Shaping a minibinder against an N-acetyltransferase

The target, an N-acetyltransferase from Eubacteriales or possibly one domain of it: MLEFIRATVEDINEYMKAKIDAFSDDVKKYGFGPSGYDDFDKEKENITSYPTYKIVLDEQIIGGITCGDKGNGVFWLGGIYIDKQHQNLGIGTKTIEFIEKEFSQARIWRLHTPYKNYRNHHFYKKMGYMKIGETLPKVEKGGFYLFEYEKIISK

The starting binder, a 92-residue minibinder: MEKLSKEFRERVDKASSTEEKMDALEEIAVEALMAGDREQAKAAVVELYHLMGAVSSEDEMDSLYSYISGFSDEKFDKLVRNLATGNLGNYI

The two are predicted to dock like this:
């Protein structure tokens, strides 16, 4: 049974195990993941400061998602993290469907995703998102090159 | 600024698409960083920024090279790590 449950700080160790595992290919290739991928304190802050859900399959945390309200009906969607063995099983789709229903007051969803994550670009487009811009990399901001996607919710 | 070595240049030039060239430059930046060759790592970073459209001229590339040369080792390491591992997981 797949469930989406509001995370608490007591979940942090199991939650982070799943999050870190989601970057295991990067760690295997380079010896590390992106800056902050294993930052327990930042994730505790996410859990306490923003709606953060653990993705639970058969009572095990296998991933998570954070989102938030920007005001005026605009919501941001944080990264969806699914551990390696549970990727490509349609769980990302169910996670987006859950979060959009849970925050049905949202009129607009926005997110950022790295420019070369072509699988995620395809995924978000299938979920009804449209690319609306780019953030070119800046050395003082960690050097990420990001595409911005937006979904306008029809009534 | 220092140019890519002949070996690294050949790896980039063999790539057939902009995307493959970016992948090669990311790998080169990490390899050079891990080998302690900071100058080659910086050269790869600057060329990657040019390919992304963040800098356009040789003067801008030289300026970026000089700017990142002032980074602490920790700050430069984080920059290279983020450029190479900008993937936020594979979620489908």
């Amino acid at each position: 049974m797949l469930e989406f449950i509001r995370a608490t700080v007591e979940d942090i160790n199991e939650y982070m195990k799943a999050k870190i595992d989601a970057f295991s290919d990067d760690v295997k290739k380079y010896g590390f993941g992106p800056s902050g991928y294993d930052d327990f304190d930042k994730e505790k802050e996410n859990i306490t400061s923003y709606p953060t859900y653990k993705i639970v399959l058969d009572e095990q945390i296998i991933g998570g998602i954070t989102c938030g309200d920007k005001g005026n009906g605009v919501f941001w969607l944080g990264g969806i993290y699914i551990d390696k063995q549970h990727q490509n099983l349609g769980i990302g789709t169910k996670t987006i469907e859950f979060i959009e229903k849970e925050f049905s007051q949202a009129r607009i969803w926005r997110l950022h995703t790295p420019y070369k994550n072509y699988r995620n670009h395809h995924f978000y487009k299938k979920m009804g998102y449209m690319k609306i811009g780019e953030t070119l990399p800046k050395v003082e901001k960690g050097g990420f090159y990001l595409f911005e996607y937006e979904k306008i919710i029809s009534k | 600024m220092e140019k890519l070595s002949k070996e690294f240049r050949e790896r980039v030039d063999k790539a057939s698409s902009t995307e493959e060239k970016m992948d090669a430059l990311e790998e080169i930046a990490v390899e050079a960083l891990m080998a302690g060759d900071r100058e080659q790592a910086k050269a790869a970073v600057v060329e990657l920024y040019h390919l992304m459209g963040a800098v356009s001229s040789e003067d801008e590339m030289d300026s970026l090279y000089s700017y990142i040369s002032g980074f602490s080792d920790e700050k430069f390491d984080k920059l290279v790590r983020n450029l190479a591992t900008g993937n936020l997981g594979n979620y489908i």

The site offers several kinds of chemistry. The target's Tyr30 and Phe32 form an aromatic patch beside Lys29, while its Tyr115, Lys116 and Tyr118 face the binder's second helix. A target loop carrying Pro137 and Val139 meets the binder's third, fourth and fifth helices, and the binder's tail reaches the target's Phe123.

All structures and binding outcomes here come from computation, not from experiment. Each round makes swaps in the parent sequence, meaning the best binder so far, and is judged against it.

Problem: Is the binder with Asp23→Ala, Gly53→Ala and Asn82→Gln an upgrade over the parent sequence?

Solution: No, it is a predicted downgrade, with no dependable bound structure. In the parent, Asp23 forms a salt bridge with the target's Lys116, which alanine cannot do. Loop residue Gly53 grazes the target's Leu136. Asn82, on the fifth helix, hydrogen-bonds to the target backbone at Ser35 and Gly142, and glutamine may be too long for that fit.

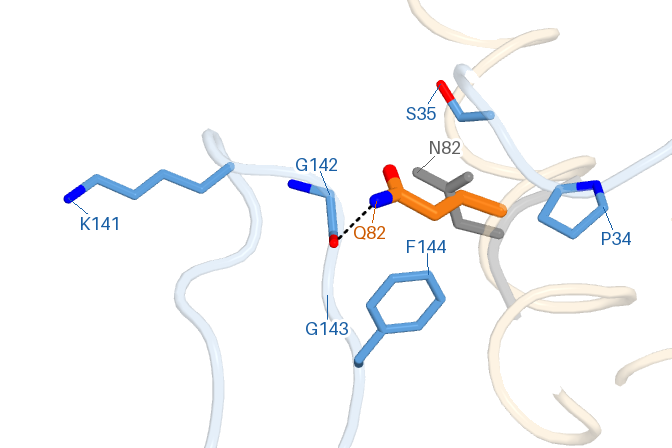
Asn82→Gln near the target's Ser35, Gly142 and Phe144, with the old side chain gray, the new one orange and target residues blue. Throughout, dashed lines are the polar contacts of just the one model drawn; some don't hold up in repeat predictions, and the text doesn't count them.

Problem: What is the likely effect of Glu26→Tyr, Arg81→Thr and Asn82→Phe?

Solution: Likely a large loss in binding, and the binder's placement becomes uncertain. The parent's Glu26 hydrogen-bonds to the target's Tyr115 and pairs with its Lys116, while Arg81 lies against the target's Phe32. Tyrosine lacks the charge, threonine the reach, and phenylalanine the hydrogen-bonding amide, so any could be responsible.

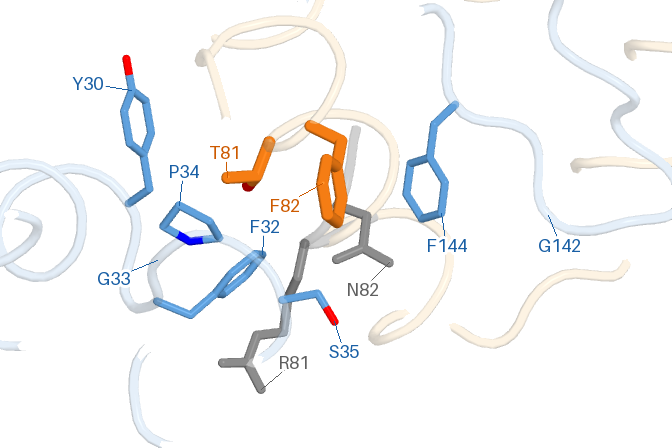
Asn82→Phe and Arg81→Thr near the target's Phe32, Ser35 and Phe144.

Problem: Is the variant with Glu19→Pro, Tyr67→Phe and Asn82→Gln worth pursuing?

Solution: No, it is predicted to bind worse, without a reliable docked position. The binder's Glu19 hydrogen-bonds to the target's Tyr118; proline cannot, and may disturb the second helix. Phenylalanine keeps the ring that Tyr67 lays against the target's Val139. Gln82 recurs, which makes it a suspect without proving anything.

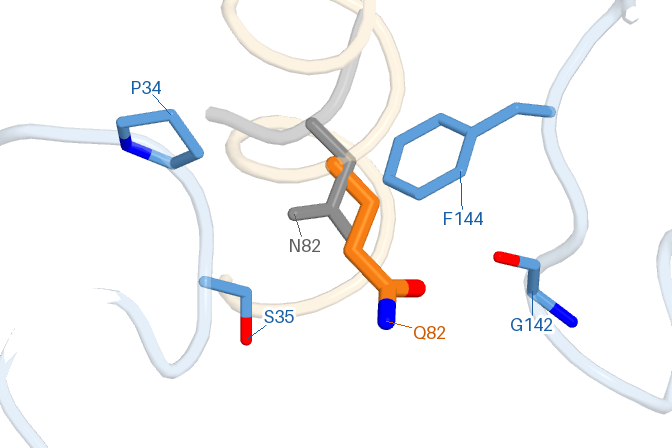
Asn82→Gln beside the target's Pro34, Ser35, Gly142 and Phe144.

Problem: How would you characterise Leu79→Val, Asn82→Lys and Asn87→Leu?

Solution: Strongly unfavourable: predicted binding suffers, and no trustworthy complex emerges. Valine shortens a binder side chain that touches the target's Val139, lysine replaces a compact amide with a long, charged chain, and leucine removes polarity from a loop position that only skims the target.

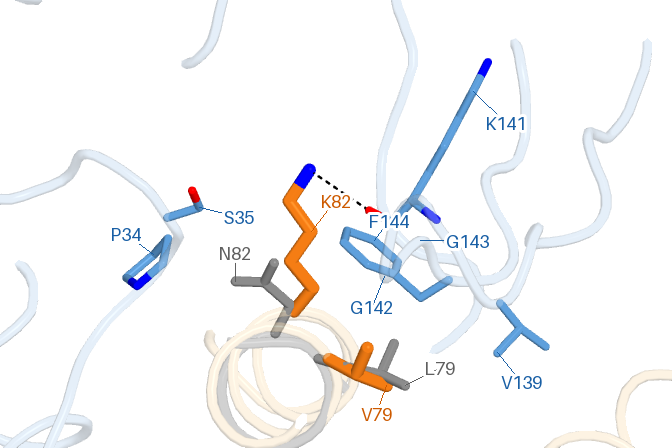
Asn82→Lys and Leu79→Val near the target's Ser35, Val139 and Phe144.

Problem: Do Tyr49→Glu and Asn82→His make an upgrade?

Solution: No, a downgrade is predicted, again with uncertain placement. The binder's Tyr49, on the third helix, covers the target's Pro137 and Val139, a nonpolar surface ill suited to glutamate. Histidine may not reproduce asparagine's hydrogen bonds. Every replacement of Asn82 has accompanied a loss, though always alongside other swaps.

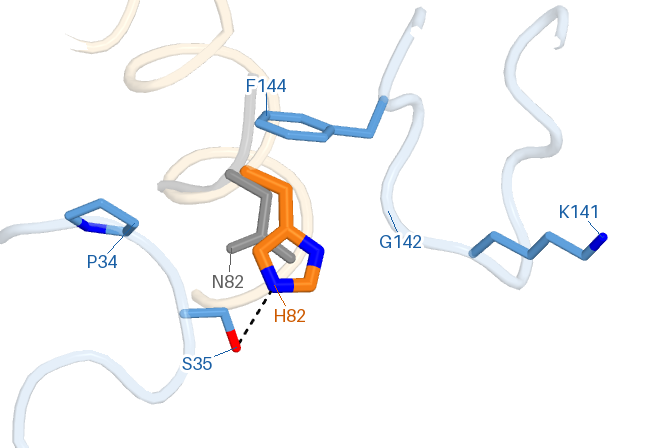
Asn82→His near the target's Ser35, Gly142 and Phe144.

Problem: What is the likely effect of Glu19→Arg and Ala84→Phe?

Solution: Likely a large gain in binding, and both swaps enter the parent sequence. On the fifth helix, Ala84 touches only the target's Tyr30, whereas Phe84 also reaches its Phe32, plausibly burying more of the aromatic patch. The binder's Leu88 settles onto the same rings, and its Asn87 hydrogen-bonds to the target's Lys116.

Arg19 still rests on the target's Tyr118 but gives up the hydrogen bond, and the binder's Glu27 loses its salt bridge to the target's Lys29. Added packing seems to outweigh these losses, although neither swap is tested alone.

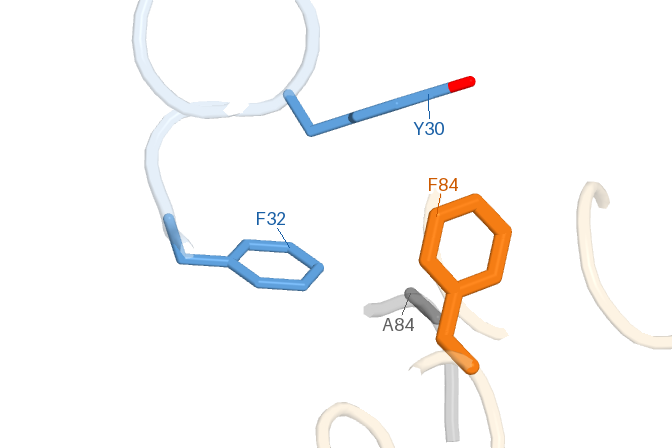
Ala84→Phe with the target's Tyr30 and Phe32.

Problem: Is the variant with Tyr49→Asn, Phe84→Tyr and Asn87→Trp worth pursuing?

Solution: No, it is expected to bind far worse. Asn49 trades packing on the target's Pro137 and Val139 for a hydrogen bond to the Val139 backbone. Tyr84 keeps the target's Tyr30 but loses Phe32, and Trp87 leans on the target's Lys116 and Asn117 without the former hydrogen bond. A new polar contact may be poor payment for uncovered nonpolar surface.

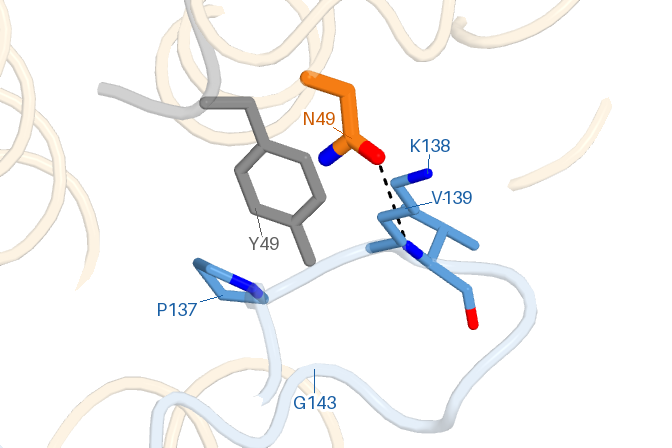
Tyr49→Asn beside the target's Pro137, Lys138 and Val139.

Problem: How would you characterise Ala54→Gln and Phe84→Ala?

Solution: Strongly unfavourable: modelled binding drops. Ala84 only brushes the target's Phe32. In a binder loop, Gln54 hydrogen-bonds to the backbone of the target's Pro137, where alanine simply packed, and the binder's Met22 and Met52 leave the target's Tyr115. Arg19 is still present, which hints that the ring at 84 matters, but Gln54 clouds the comparison.

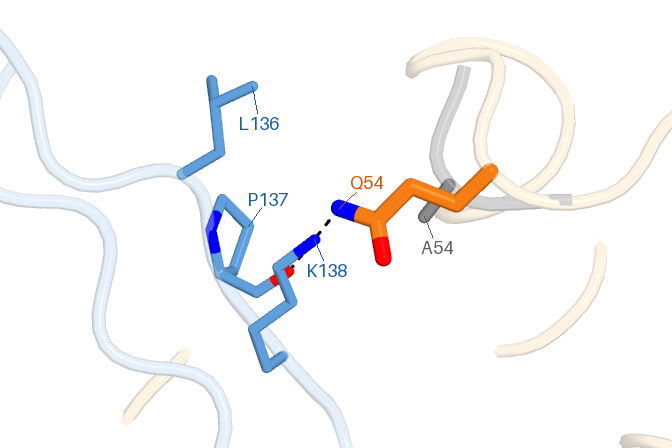
Ala54→Gln near the target's Leu136 and Pro137, with the old binder laid onto the new pose.

Problem: Are Arg19→Glu, Glu26→Asp and Leu88→Ala an upgrade?

Solution: No, they are a predicted downgrade. Glu19 regains its hydrogen bond to the target's Tyr118, and Asp26 keeps the links to its Tyr115 and Lys116. Ala88, however, gives up leucine's broad contact with the target's Tyr30, Phe32 and Pro34, and the binder's Asn87 lets go of the target's Lys116. Those losses may contribute, but the cause is not isolated.

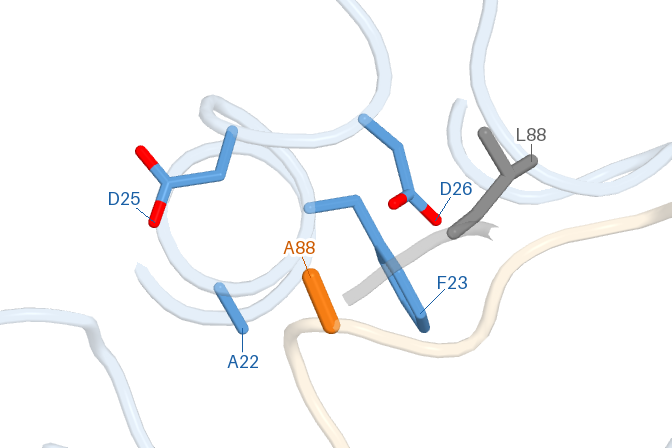
Leu88→Ala near the target's Phe23 and Asp26, with the old binder laid onto the new pose.

Problem: What is the likely effect of Arg19→Met, Leu83→Phe and Ile92→Leu?

Solution: Likely a large loss, with no credible bound arrangement. Methionine removes a charge beside the target's Tyr118, and phenylalanine adds bulk against its Pro137. The binder's terminal Ile92 nestles among the target's Ile80, Ile82, Asn120 and Phe123, where leucine's different branching might fit poorly.

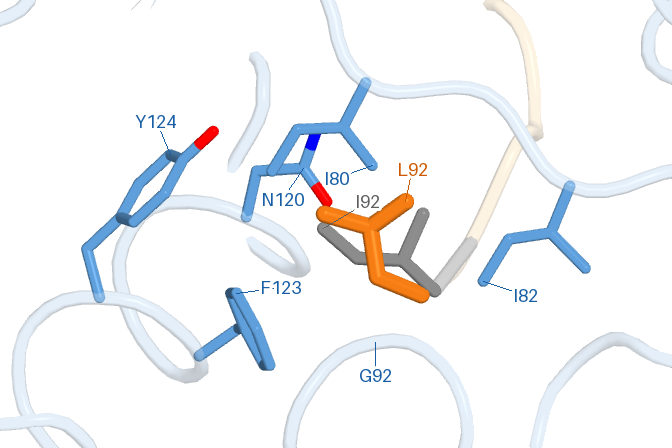
Ile92→Leu among the target's Ile80, Ile82, Asn120 and Phe123.

Problem: Is the variant with Glu26→Val and Met52→Trp worth pursuing?

Solution: No, its computed binding is much worse. Val26 forfeits the salt bridge to the target's Lys116 and the hydrogen bond to its Tyr115. On the third helix, Met52 contacts the target's Tyr115, Pro137 and Tyr145; tryptophan loses Tyr115, perhaps because it is too large to seat there.

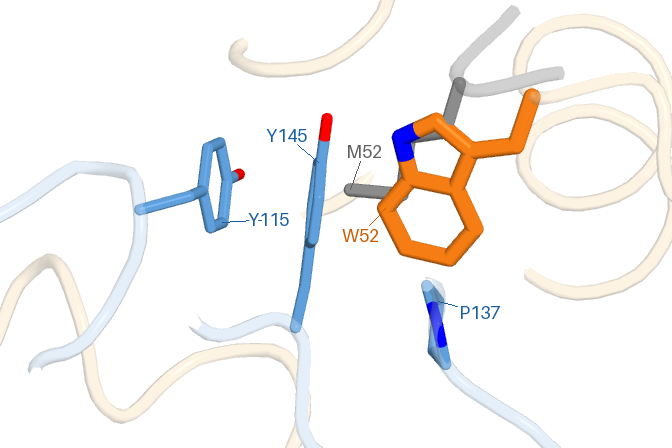
Met52→Trp with the target's Tyr115, Pro137 and Tyr145.

Problem: How would you characterise Phe84→Gln and Asn90→Gln?

Solution: Strongly unfavourable: predicted binding suffers, and the binder finds no convincing position. Gln84 removes the ring facing the target's aromatic patch. In the parent's tail, Asn90 touches the target's Phe23 and makes a backbone hydrogen bond to its Asn120, an arrangement a longer side chain might upset.

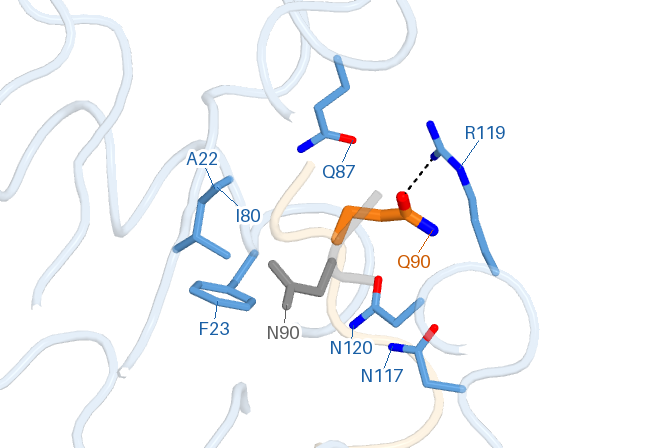
Asn90→Gln near the target's Phe23 and Asn120.

Problem: Are Met34→Lys, Met52→Phe and Leu88→Gly an upgrade?

Solution: Yes, they are a predicted upgrade, and all join the parent sequence. Met34, on the second helix, hardly meets the target, but Lys34 hydrogen-bonds to the backbone of its Lys29. Phe52 keeps the target's Tyr115, Pro137 and Tyr145, suggesting that a single ring suits this spot. Gly88 surrenders leucine's packing, so that packing is not indispensable.

The binder also shifts. Its Glu26 gains a salt bridge to the target's Lys29 and hydrogen-bonds to Tyr30 instead of Tyr115, while its Asp23 releases the target's Lys116. Phe84 now lies against the target's Tyr30 and Lys116. The credit belongs to the combination.

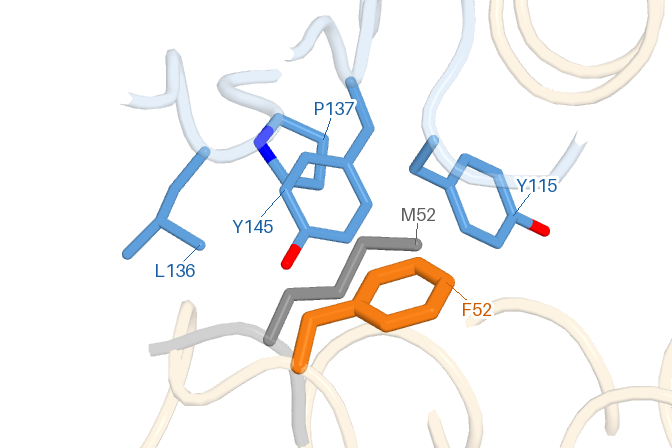
Met52→Phe with the target's Tyr115, Pro137 and Tyr145.

Problem: What is the likely effect of Phe84→Gln, Gly86→Phe and Gly89→Asn?

Solution: Likely a large loss in binding. Gln84 only skims the target's Tyr30 and Phe32. In the binder's tail, where glycines made little contact, Phe86 spreads across that patch and Asn89 reaches the target's Phe23 and Asn120. Yet the binder moves, and its Glu26 loses the target's Lys29 and Tyr30. A ring elsewhere apparently cannot make up for these changes.

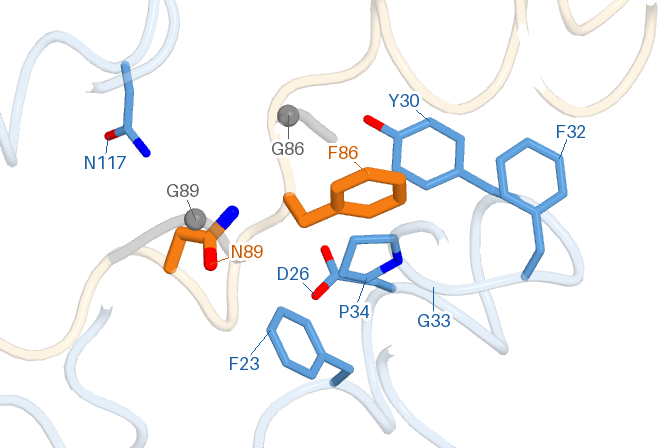
Gly86→Phe and Gly89→Asn near the target's Phe23, Tyr30 and Phe32, with the old binder laid onto the new pose.

Problem: Is the variant with Thr18→Asp and Lys78→Glu worth pursuing?

Solution: Not for binding, which is predicted to be about the same, so the parent stays. Binder position 18 has no lasting target contact either way. Lys78 grazes the target's Gly142, whereas Glu78 hydrogen-bonds to its Ser35, a bond that may merely replace one to water.

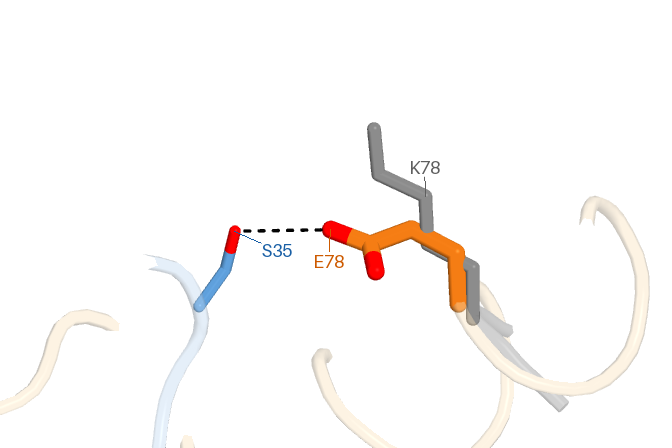
Lys78→Glu with the target's Ser35.

Problem: How would you characterise Ala15→Tyr and Phe71→Met?

Solution: Neutral: predicted binding is essentially unaltered, and neither swap is kept. Binder position 15 stays clear of the target. Met71 loosens phenylalanine's contact with the target's Val139, which may matter little because other binder residues surround that valine.

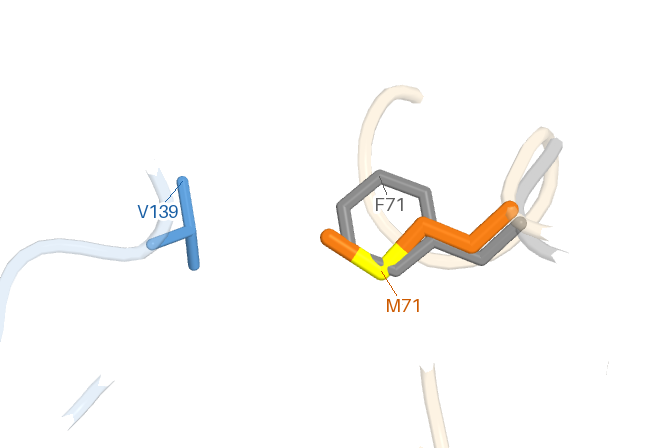
Phe71→Met with the target's Val139.

Problem: Are Glu26→Gln and Ile92→Val an upgrade?

Solution: No, they are a large predicted downgrade. Gln26 hydrogen-bonds to the target's Lys116 but loses the salt bridges to Lys29 and Lys116 and the bond to Tyr30. Val92 keeps its backbone hydrogen bond to the target's Asn88 but no longer reaches its Ile82. Both charge and snug fit plausibly matter, even in such conservative swaps.

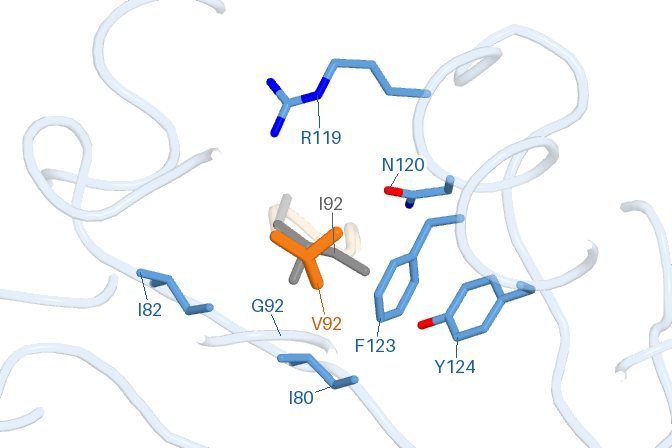
Ile92→Val among the target's Ile80, Ile82 and Phe123.

The best design overall carries Glu19→Arg, Met34→Lys, Met52→Phe, Ala84→Phe and Leu88→Gly. It is predicted to bind far better than the start, with a confidently modelled interface.

Its sequence: MEKLSKEFRERVDKASSTREKMDALEEIAVEALKAGDREQAKAAVVELYHLFGAVSSEDEMDSLYSYISGFSDEKFDKLVRNLFTGNGGNYI

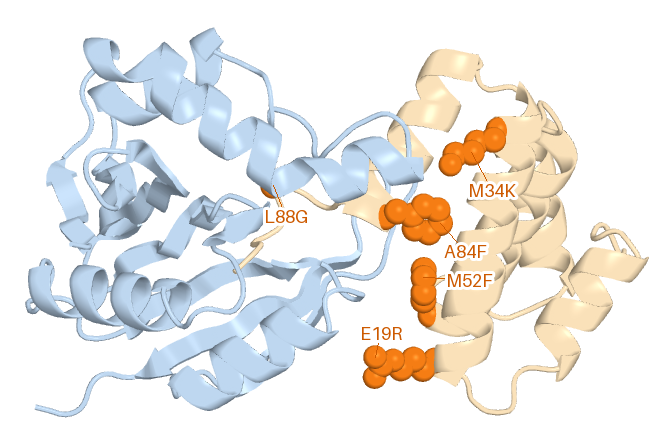
The whole final complex, with the target pale blue, the binder pale orange and side chains that differ from the start as orange spheres.

What, then, does this target want? The predictions favor phenylalanine at binder position 84 against the target's Tyr30, phenylalanine at 52 among its Tyr115, Pro137 and Tyr145, and Tyr49 over its Pro137 and Val139. Ile92 fills the nonpolar recess by the target's Ile80, Ile82 and Phe123. Among polar residues, they favor an acid at binder position 26 between the target's Lys29 and Lys116, and compact Asn82 against its Gly142 backbone. The binder's Arg19 and Lys34 add contacts with the target's Tyr118 and Lys29.

The predictions discourage neutralising binder position 26, replacing Asn82, putting small or polar residues at 49 or 84, using tryptophan at 52, and altering Ile92. Since the swaps come in groups, each preference is an inference, but extra hydrogen bonds repeatedly fail to rescue designs that give up packing or charge pairing.